The starting design is a helical minibinder of 88 residues, and it lays its first two helices against a bacterial PTS EIIB type-2 domain-containing protein. All the structures and binding changes described here are a model's predictions, not observations.

Target sequence: MKDKVNILLVCGYGVGSSLLLKMTAEKQMVKYGINAEMKHTSAGEASGFSDWADIIAVNSKLADIVNEREFPGKHIIKIMNIMNGDEVGSAINNVVQEYYKDAIKR

Starting binder: SKPDALEKAILREIVDAVVEGGVEALDLLAEAIEKFDERTVDLLIDVVEDVIEDIENDPDADSKKNQNKLMKARVILKLAKKRKKKLQ

In silico complex, binder last:
């Protein structure tokens, strides 16, 4: 019964865009009351987090590079607009509500 | 390079969303810029300069909407250049 979710934020090949996606997600976890640990990484380094991650939120432009073969049994969320808090927050919350209910702080 | 081109395209999407969005998006990017490395800052400056040029060349550049976008883009550029100076 996992009461904390590990979320990997993946965007671009630099730390800049991935950091921004992570910061967007951080504000949303507070809003939804989700107990999460979050890390950001580049697309080229994402597979190294496979054992740690429960949820991978990835920029949709990188979906072909961040593939499900490298994240077996993990939830991959494709984000169209990484600045859209409502999109990022609702997508993560949908997974948490279904699979990680104990991580919700109510 | 190909990695730089992809990161610029993603940064362009971010800048476009920020200039079209509310103050919250701009504040978030401003906070992130303070943590960017020099490579990311250089790419961001290039992207923002392109955005400013595109808005200024728009036939409707004088519209209230485009002037607001231009103001936000210039703020982003100023913050990025300030960060670059700190990194040198």
């Amino acid at each position: 019964m996992k009461d904390k979710v590990n979320i990997l934020l993946v965007c671009g090949y630099g730390v800049g865009s991935s950091l921004l996606l992570k910061m967007t997600a951080e504000k949303q976890m507070v809003k939804y009351g989700i107990n999460a640990e979050m890390k950001h990484t580049s697309a080229g380094e994402a597979s190294g987090f496979s054992d740690w991650a429960d949820i991978i939120a990835v920029n949709s432009k990188l979906a072909d590079i961040v593939n499900e073969r490298e994240f077996p049994g993990k939830h991959i969320i494709k984000i169209m607009n990484i600045m859209n808090g409502d999109e990022v927050g609702s997508a993560i919350n949908n997974v948490v509500q279904e699979y990680y209910k104990d991580a919700i702080k109510r | 390079s190909k990695p730089d081109a992809l990161e610029k395209a993603i940064l362009r999407e971010i800048v476009d969303a920020v200039v079209e969005g509310g103050v919250e998006a701009l504040d978030l990017l401003a906070e992130a810029i303070e943590k960017f490395d020099e490579r990311t800052v250089d790419l961001l400056i290039d992207v923002v300069e392109d955005v400013i040029e595109d808005i200024e060349n728009d036939p409707d550049a004088d519209s209230k909407k485009n002037q607001n976008k231009l103001m936000k883009a210039r703020v982003i550029l100023k913050l990025a250049k300030k960060r670059k100076k700190k990194l040198q």

The binder's first helix runs along the target's C11–G14 loop. P3 and L6 lean on the target's Y13, I10 covers its C11, and E7 hydrogen-bonds to its Y13 and S17. Further along, E13 forms a salt bridge with target K61, while I14 and A17 meet a greasy patch around target M83. The second helix, through L28, E31, A32 and K35, lies against the target's helix from L19 to K27. Binder F36 and T40 sit over target G16, near the start of that helix.

Each variant is made from the best design so far, the template, and compared with it.

The first variant, E13→F/I14→D/R39→G, scores far below the starting design. The model cannot place it reliably on the target, so only the old contacts offer clues. F13 cannot form the salt bridge to target K61, and D14 puts a charge where isoleucine met the target's nonpolar L20, I82 and M83. R39 only grazed the target's loop. The first two changes look costly, but their effects cannot be separated.

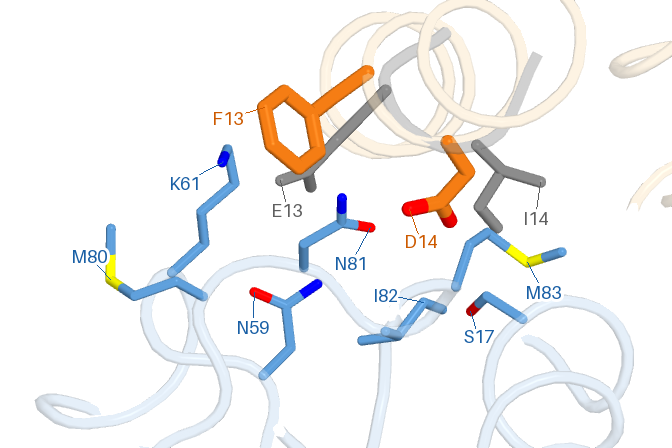
I14→D and E13→F, laid onto the earlier design's pose near target S17, K61, I82 and M83, with old side chains in gray, new ones in orange and target residues in blue. Each close-up shows one of several predicted models, with close polar atoms joined by dashes; the text follows the consensus of the predictions, so the two can differ.

T40→D, in the third helix, scores above the starting design and becomes the template. Threonine simply rested against target G16, whereas aspartate also hydrogen-bonds to its backbone. The first turn of a helix has unpaired backbone NH groups and a partial positive charge, which probably makes it a good home for a carboxylate. The gain comes even though binder E7 loses its bond to the backbone of target S17.

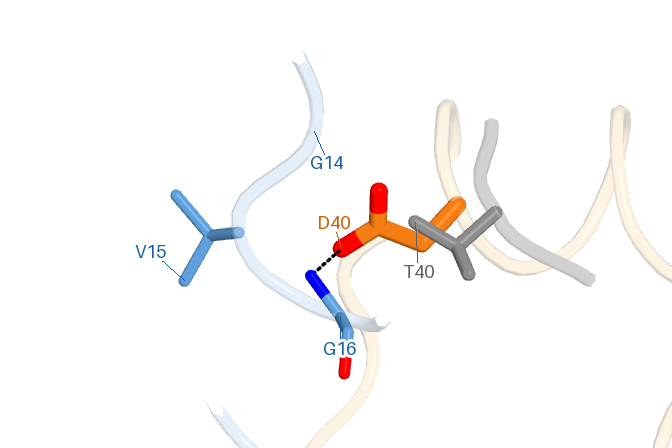
T40→D beside target G14, V15 and G16.

With L29→Y, in the second helix, the design scores far below the template. Leucine only brushed target L20, and tyrosine presses against it more fully, so the contacts alone do not explain the drop. A rigid ring with a polar tip may fit poorly between the binder's helix and the target.

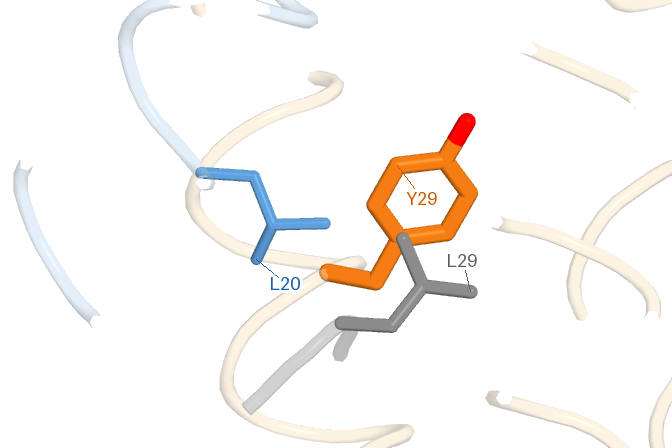
L29→Y next to target L20.

L6→M/A25→N/F36→Q scores below the template. M6 still lies against target Y13, Q36 still covers target G16, and N25 makes fuller contact with target M83 than alanine did. Two of the mutations put polar amides where nonpolar side chains were, which could be unfavorable, but no single one can be blamed.

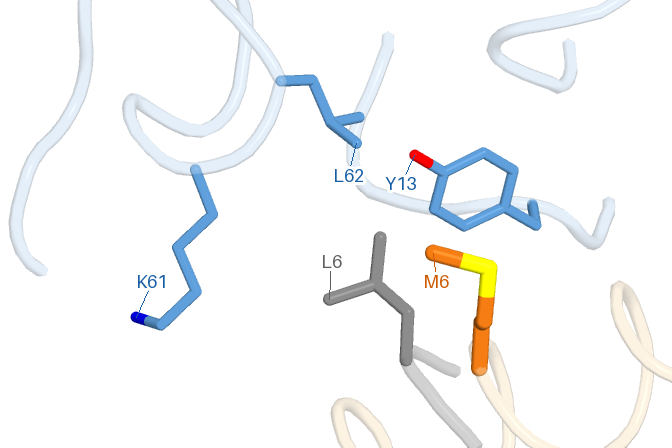
L6→M with target Y13, K61 and L62.

Next comes I10→L, which scores below the template. Isoleucine sat firmly on target C11, while leucine skims C11, G12, S17, N59, K61 and L62 without settling on any. The second helix's contacts shift too, with target L20 passing from binder L28 to L29 and A32. The two side chains are the same size, so shape is the likely cause: isoleucine branches closer to the backbone.

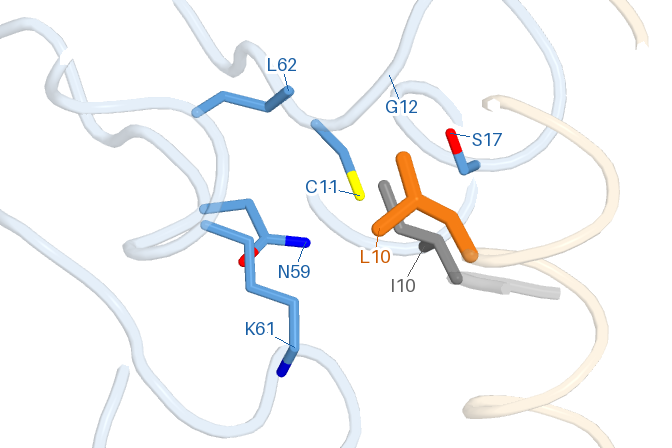
I10→L among target C11, G12, S17, N59, K61 and L62.

L29→V scores about level with the template and is not kept. Valine makes only glancing contact with target L20 and M83, much as leucine did with L20. Elsewhere there are small trades, with binder A32 replacing L28 against target L20, E7 regaining its bond to the target's S17 backbone, and P3 leaving target Y13. A smaller aliphatic residue seems tolerable here.

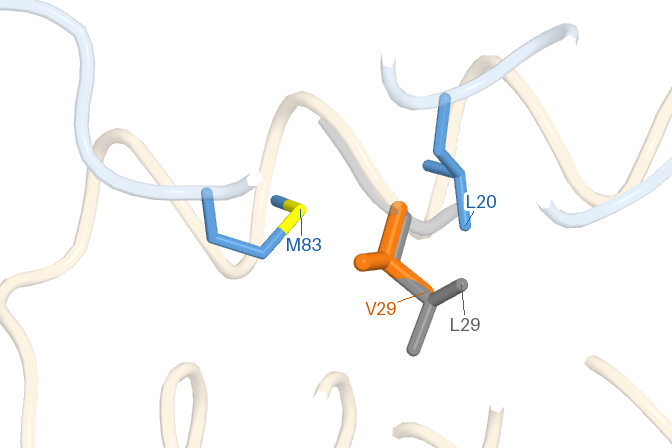
L29→V near target L20 and M83.

I10→V also leaves the score about where it was, and the template stands. Valine holds on to target C11 and adds G12, while binder E7 takes over from P3 in lying against target Y13. Valine shares isoleucine's branch at the beta carbon, which leucine lacks, so that branch may matter more here than length.

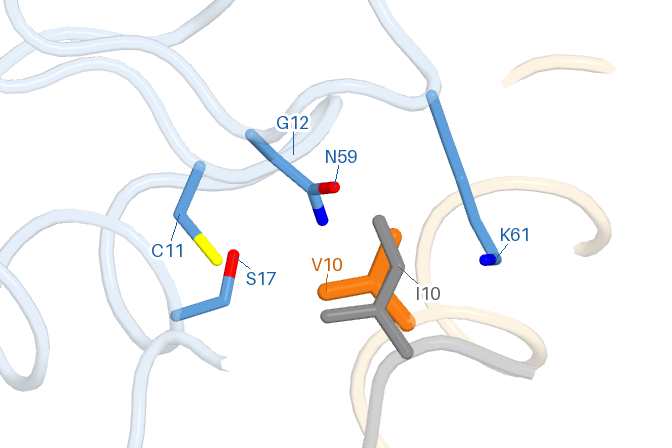
I10→V with target C11, G12, S17, N59 and K61.

The charge reversal E7→K scores far below the template, and the model finds no convincing way to dock it. In the template, the glutamate accepts hydrogen bonds from the backbone of target Y13 and G14 and also bonds to S17. Lysine is a donor and positively charged, so it is probably a poor match for a loop that offers backbone NH groups.

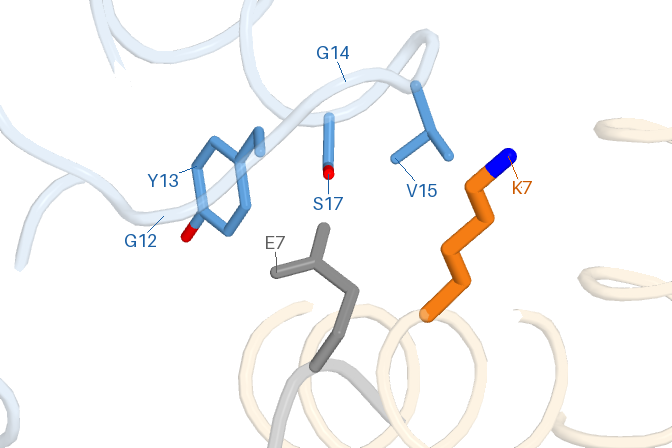
E7→K at the target's G12, Y13, G14, V15 and S17.

E7→Q/F36→S scores below the template. Glutamine keeps the bonds to target Y13 and S17 but loses the one to G14, and serine hardly reaches target G16, which phenylalanine covered. Binder L6 and I10 move against target K61, while I10 leaves C11 and the second helix loses some contact with target L20 and M23. The missing charge, the missing ring or both could be responsible.

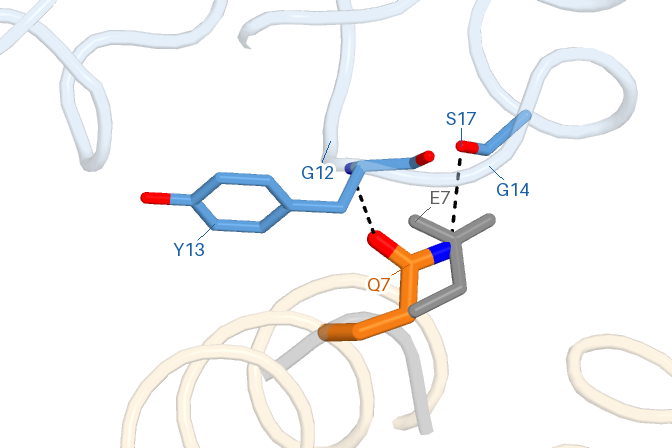
E7→Q beside target G12, Y13, G14 and S17.

The pair E7→F/N68→Y scores below the template as well. Phenylalanine lies against target G12 and S17 but cannot make the glutamate's hydrogen bonds, and new contacts from the first helix to target K61 and L62 evidently do not make up the difference. Position 68, in the fourth helix, has no lasting contact with the target before or after. That makes position 7 the likelier cause, though an effect of Y68 on the fold is possible.

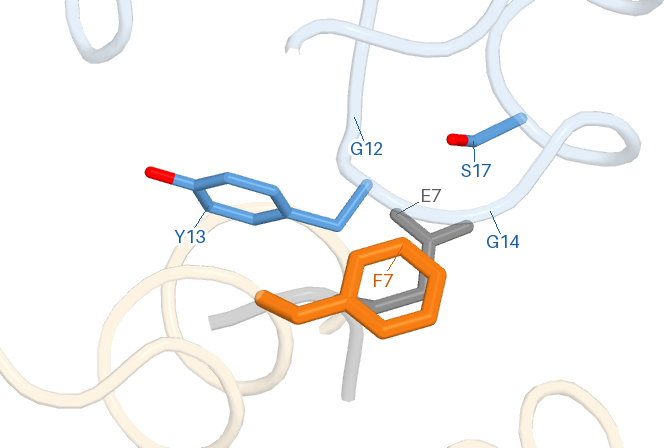
E7→F beside target G12, Y13, G14 and S17.

E13→D/L28→I scores above the template, and both mutations are carried forward. The shorter aspartate keeps the salt bridge to target K61 without lying against it. I28 stays on target M23 and K27, gives up L20 and T24, and picks up M83. Around it, binder V18 reaches target M83, and L29 and A32 close onto target L20. Better nonpolar packing is a plausible explanation, though neither mutation is tested alone.

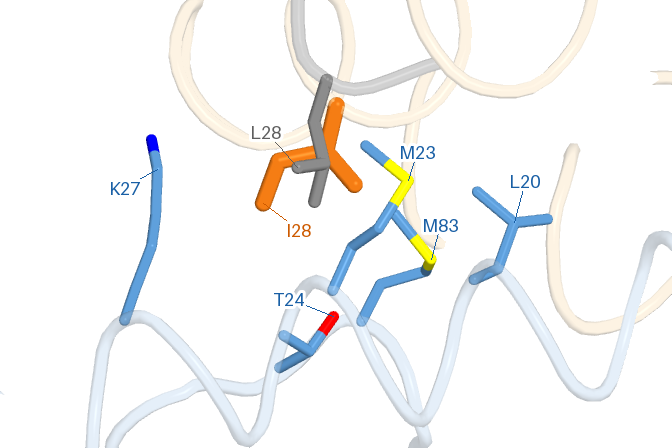
L28→I with target L20, M23, T24, K27 and M83.

On this new template, I14→F scores far below its parent. Phenylalanine touches the same target residues as isoleucine, L20, I82 and M83, but binder V18 and I28 both lose their contact with target M83. The ring may be too large for the space and push its neighbors off the patch, a cost that small gains near the target's G14 and S17 apparently cannot repay.

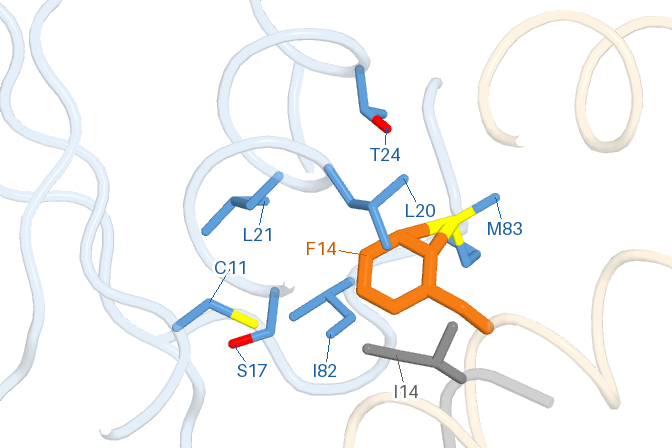
I14→F among target C11, S17, L20, I82 and M83.

L29→M scores above the template and takes its place. Methionine lies against target L20 as leucine did, and nearby, binder I28 regains target T24 while F36 reaches target L20. An unbranched, flexible side chain may let this region settle more snugly. That reading fits the earlier variants, in which valine changed little and bulky tyrosine fared badly.

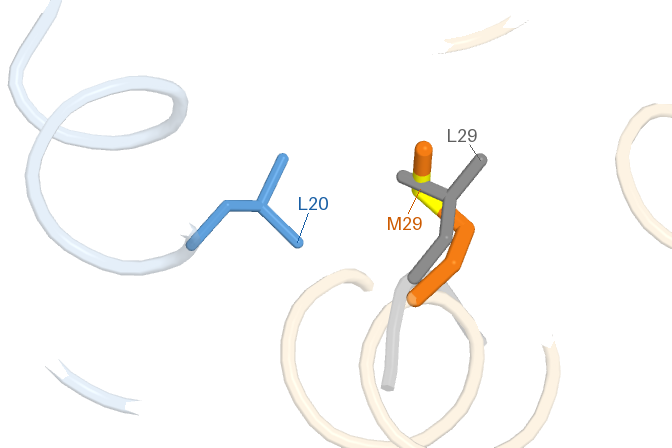
L29→M next to target L20.

Trimming the side chain with I14→A scores about the same as the template, so isoleucine stays. Alanine keeps only target I82, losing S17, L20 and M83. Binder A17 and I28 also shed contacts, and E7 loses its bond to target G14. Meanwhile binder L6 and A9 come against target K61, and L6 against L62. A small shift of the first helix may be compensating, and the site seems to forgive lost bulk more readily than added bulk.

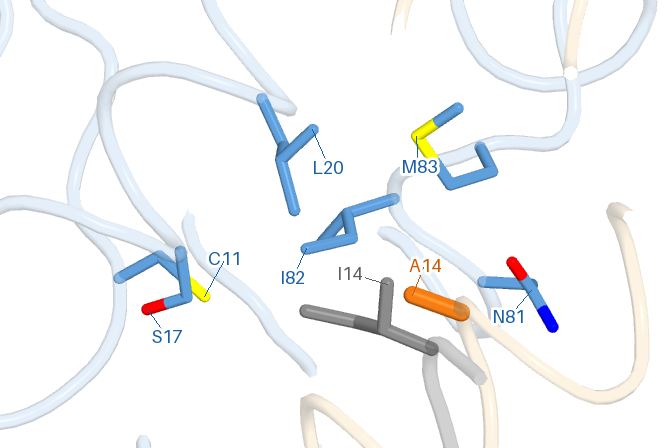
I14→A with target C11, S17, L20, I82 and M83.

I14→A/V23→Q/K35→E likewise scores on a par with the template and is set aside. This time alanine touches both target I82 and M83, and the first helix again gains contacts around target K61 and L62. Binder position 23 makes no steady contact either way. E35 lies against target L19 just as lysine did, which suggests that this contact relies on the side chain's carbon stem more than on its charge.

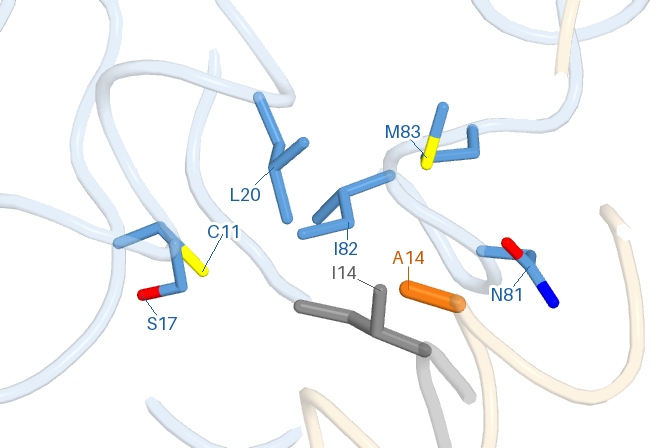
I14→A in the triple variant, near target S17, L20, I82 and M83.

The combination I10→T/I14→V/E24→S scores below the template. Threonine touches target C11, G12 and S17, valine keeps I82 and M83 but loses S17 and L20, and serine gives up the glutamate's faint contact with target K27. Since valine at 10 and alanine at 14 were each tolerated, one suspect is the hydroxyl that threonine brings into a nonpolar contact. The three changes are not separated, however.

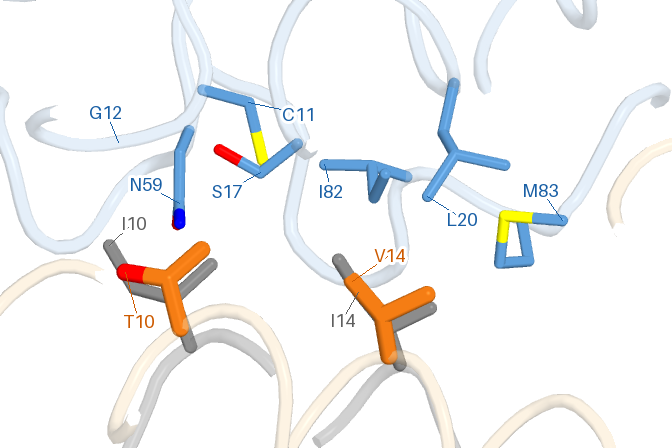
I14→V and I10→T with target C11, G12, S17, L20, I82 and M83.

E34→K, in the second helix, scores no differently from the template to any clear degree, and it is not kept. Neither side chain makes steady contact with the target, which probably explains why reversing the charge here matters so little.

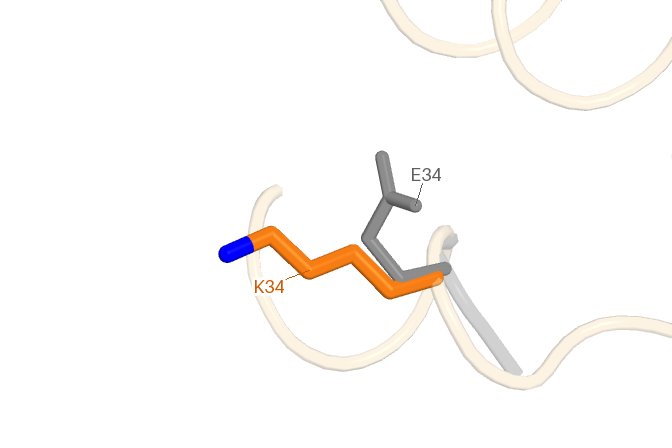
E34→K, with no target residue close enough to be drawn.

P3→H/V23→Q/R39→M scores above the template, and all three mutations are adopted. Histidine lies against target Y13 as proline did, Q23 stays clear of the target, and M39 drops the arginine's light touch on target Y13 and G14. Binder E7 now nestles against target G12 and Y13, and L6 reaches target K61. The histidine ring may suit the tyrosine, or removing a positive charge near the loop may help E7 and D40, but the credit belongs to the set.

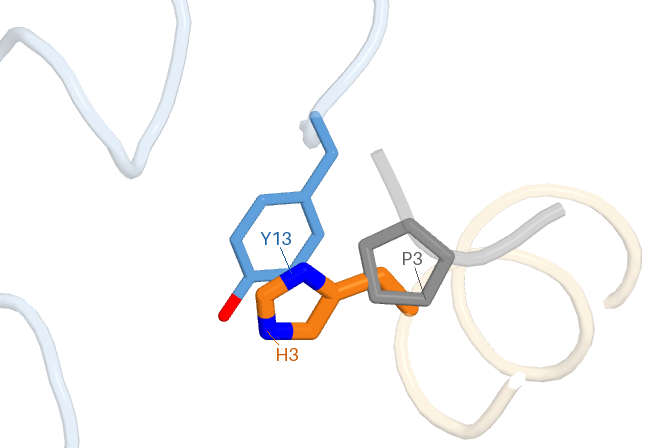
P3→H against target Y13.

D40→Q scores below the template, so aspartate remains. The hydrogen bond to the backbone of target G16 disappears, and glutamine only skims V15 and G16. Binder L6 and E7 also lose the contacts they had just gained. Both threonine and glutamine have now fared worse than aspartate here, which supports the idea that the start of the target's helix prefers a short, negatively charged side chain.

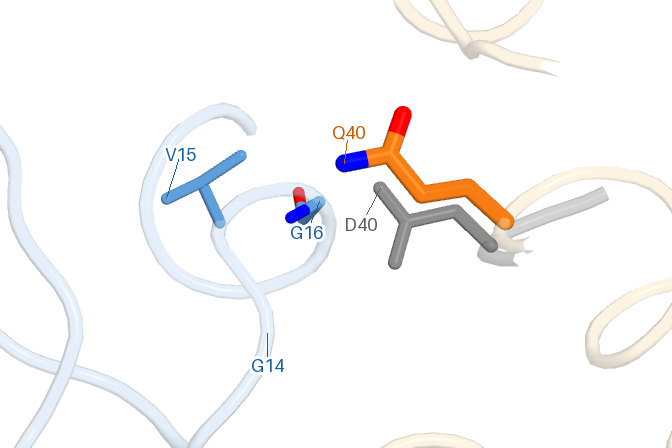
D40→Q beside target G14, V15 and G16.

The best design overall carries P3→H/E13→D/V23→Q/L28→I/L29→M/R39→M/T40→D. It scores far above the starting design, and its interface is predicted with confidence.

Final binder: SKHDALEKAILRDIVDAVVEGGQEALDIMAEAIEKFDEMDVDLLIDVVEDVIEDIENDPDADSKKNQNKLMKARVILKLAKKRKKKLQ

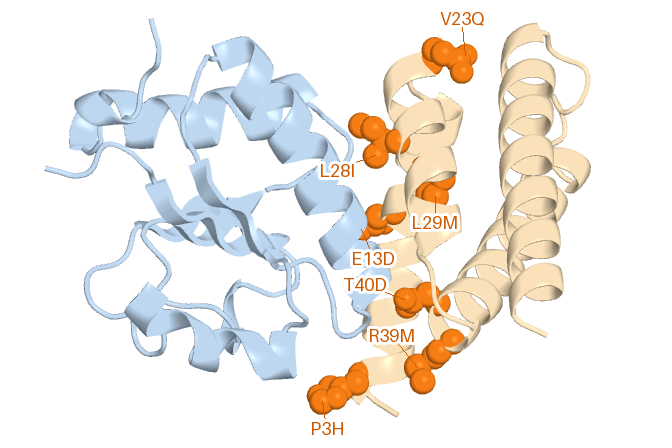
The whole final complex, with the target in pale blue, the binder in pale orange and the side chains that differ from the start as orange spheres.

For this target, the predictions favor a binder that presents two carboxylates to the stretch from G12 to S17. Glutamate at binder position 7 bonds to the backbone of target Y13 and G14 and to S17, and aspartate at 40 bonds to the backbone of target G16. Every variant that replaces either one scores lower, with lysine at 7 the most damaging. An acid at position 13 pairs with target K61 in the best design, though its contribution is never isolated.

Around these anchors, the predictions favor nonpolar side chains of modest size. Position 10 does best with isoleucine or valine over target C11. Position 14 takes isoleucine or alanine at the patch formed by target L20, I82 and M83, and position 29 prefers methionine against target L20. The best design rounds this out with I28 and A32 along the target's helix, F36 over target G16 and L20, and H3 and L6 against target Y13.

The changes to avoid are a positive charge facing the target's loop, leucine at 10, phenylalanine at 14 and tyrosine at 29. Polar replacements at 10, 14 and 36 also deserve caution, although they appear only alongside other mutations. Touching more of the target is not enough to improve predicted binding, and the shape and charge of each side chain seem to count for more.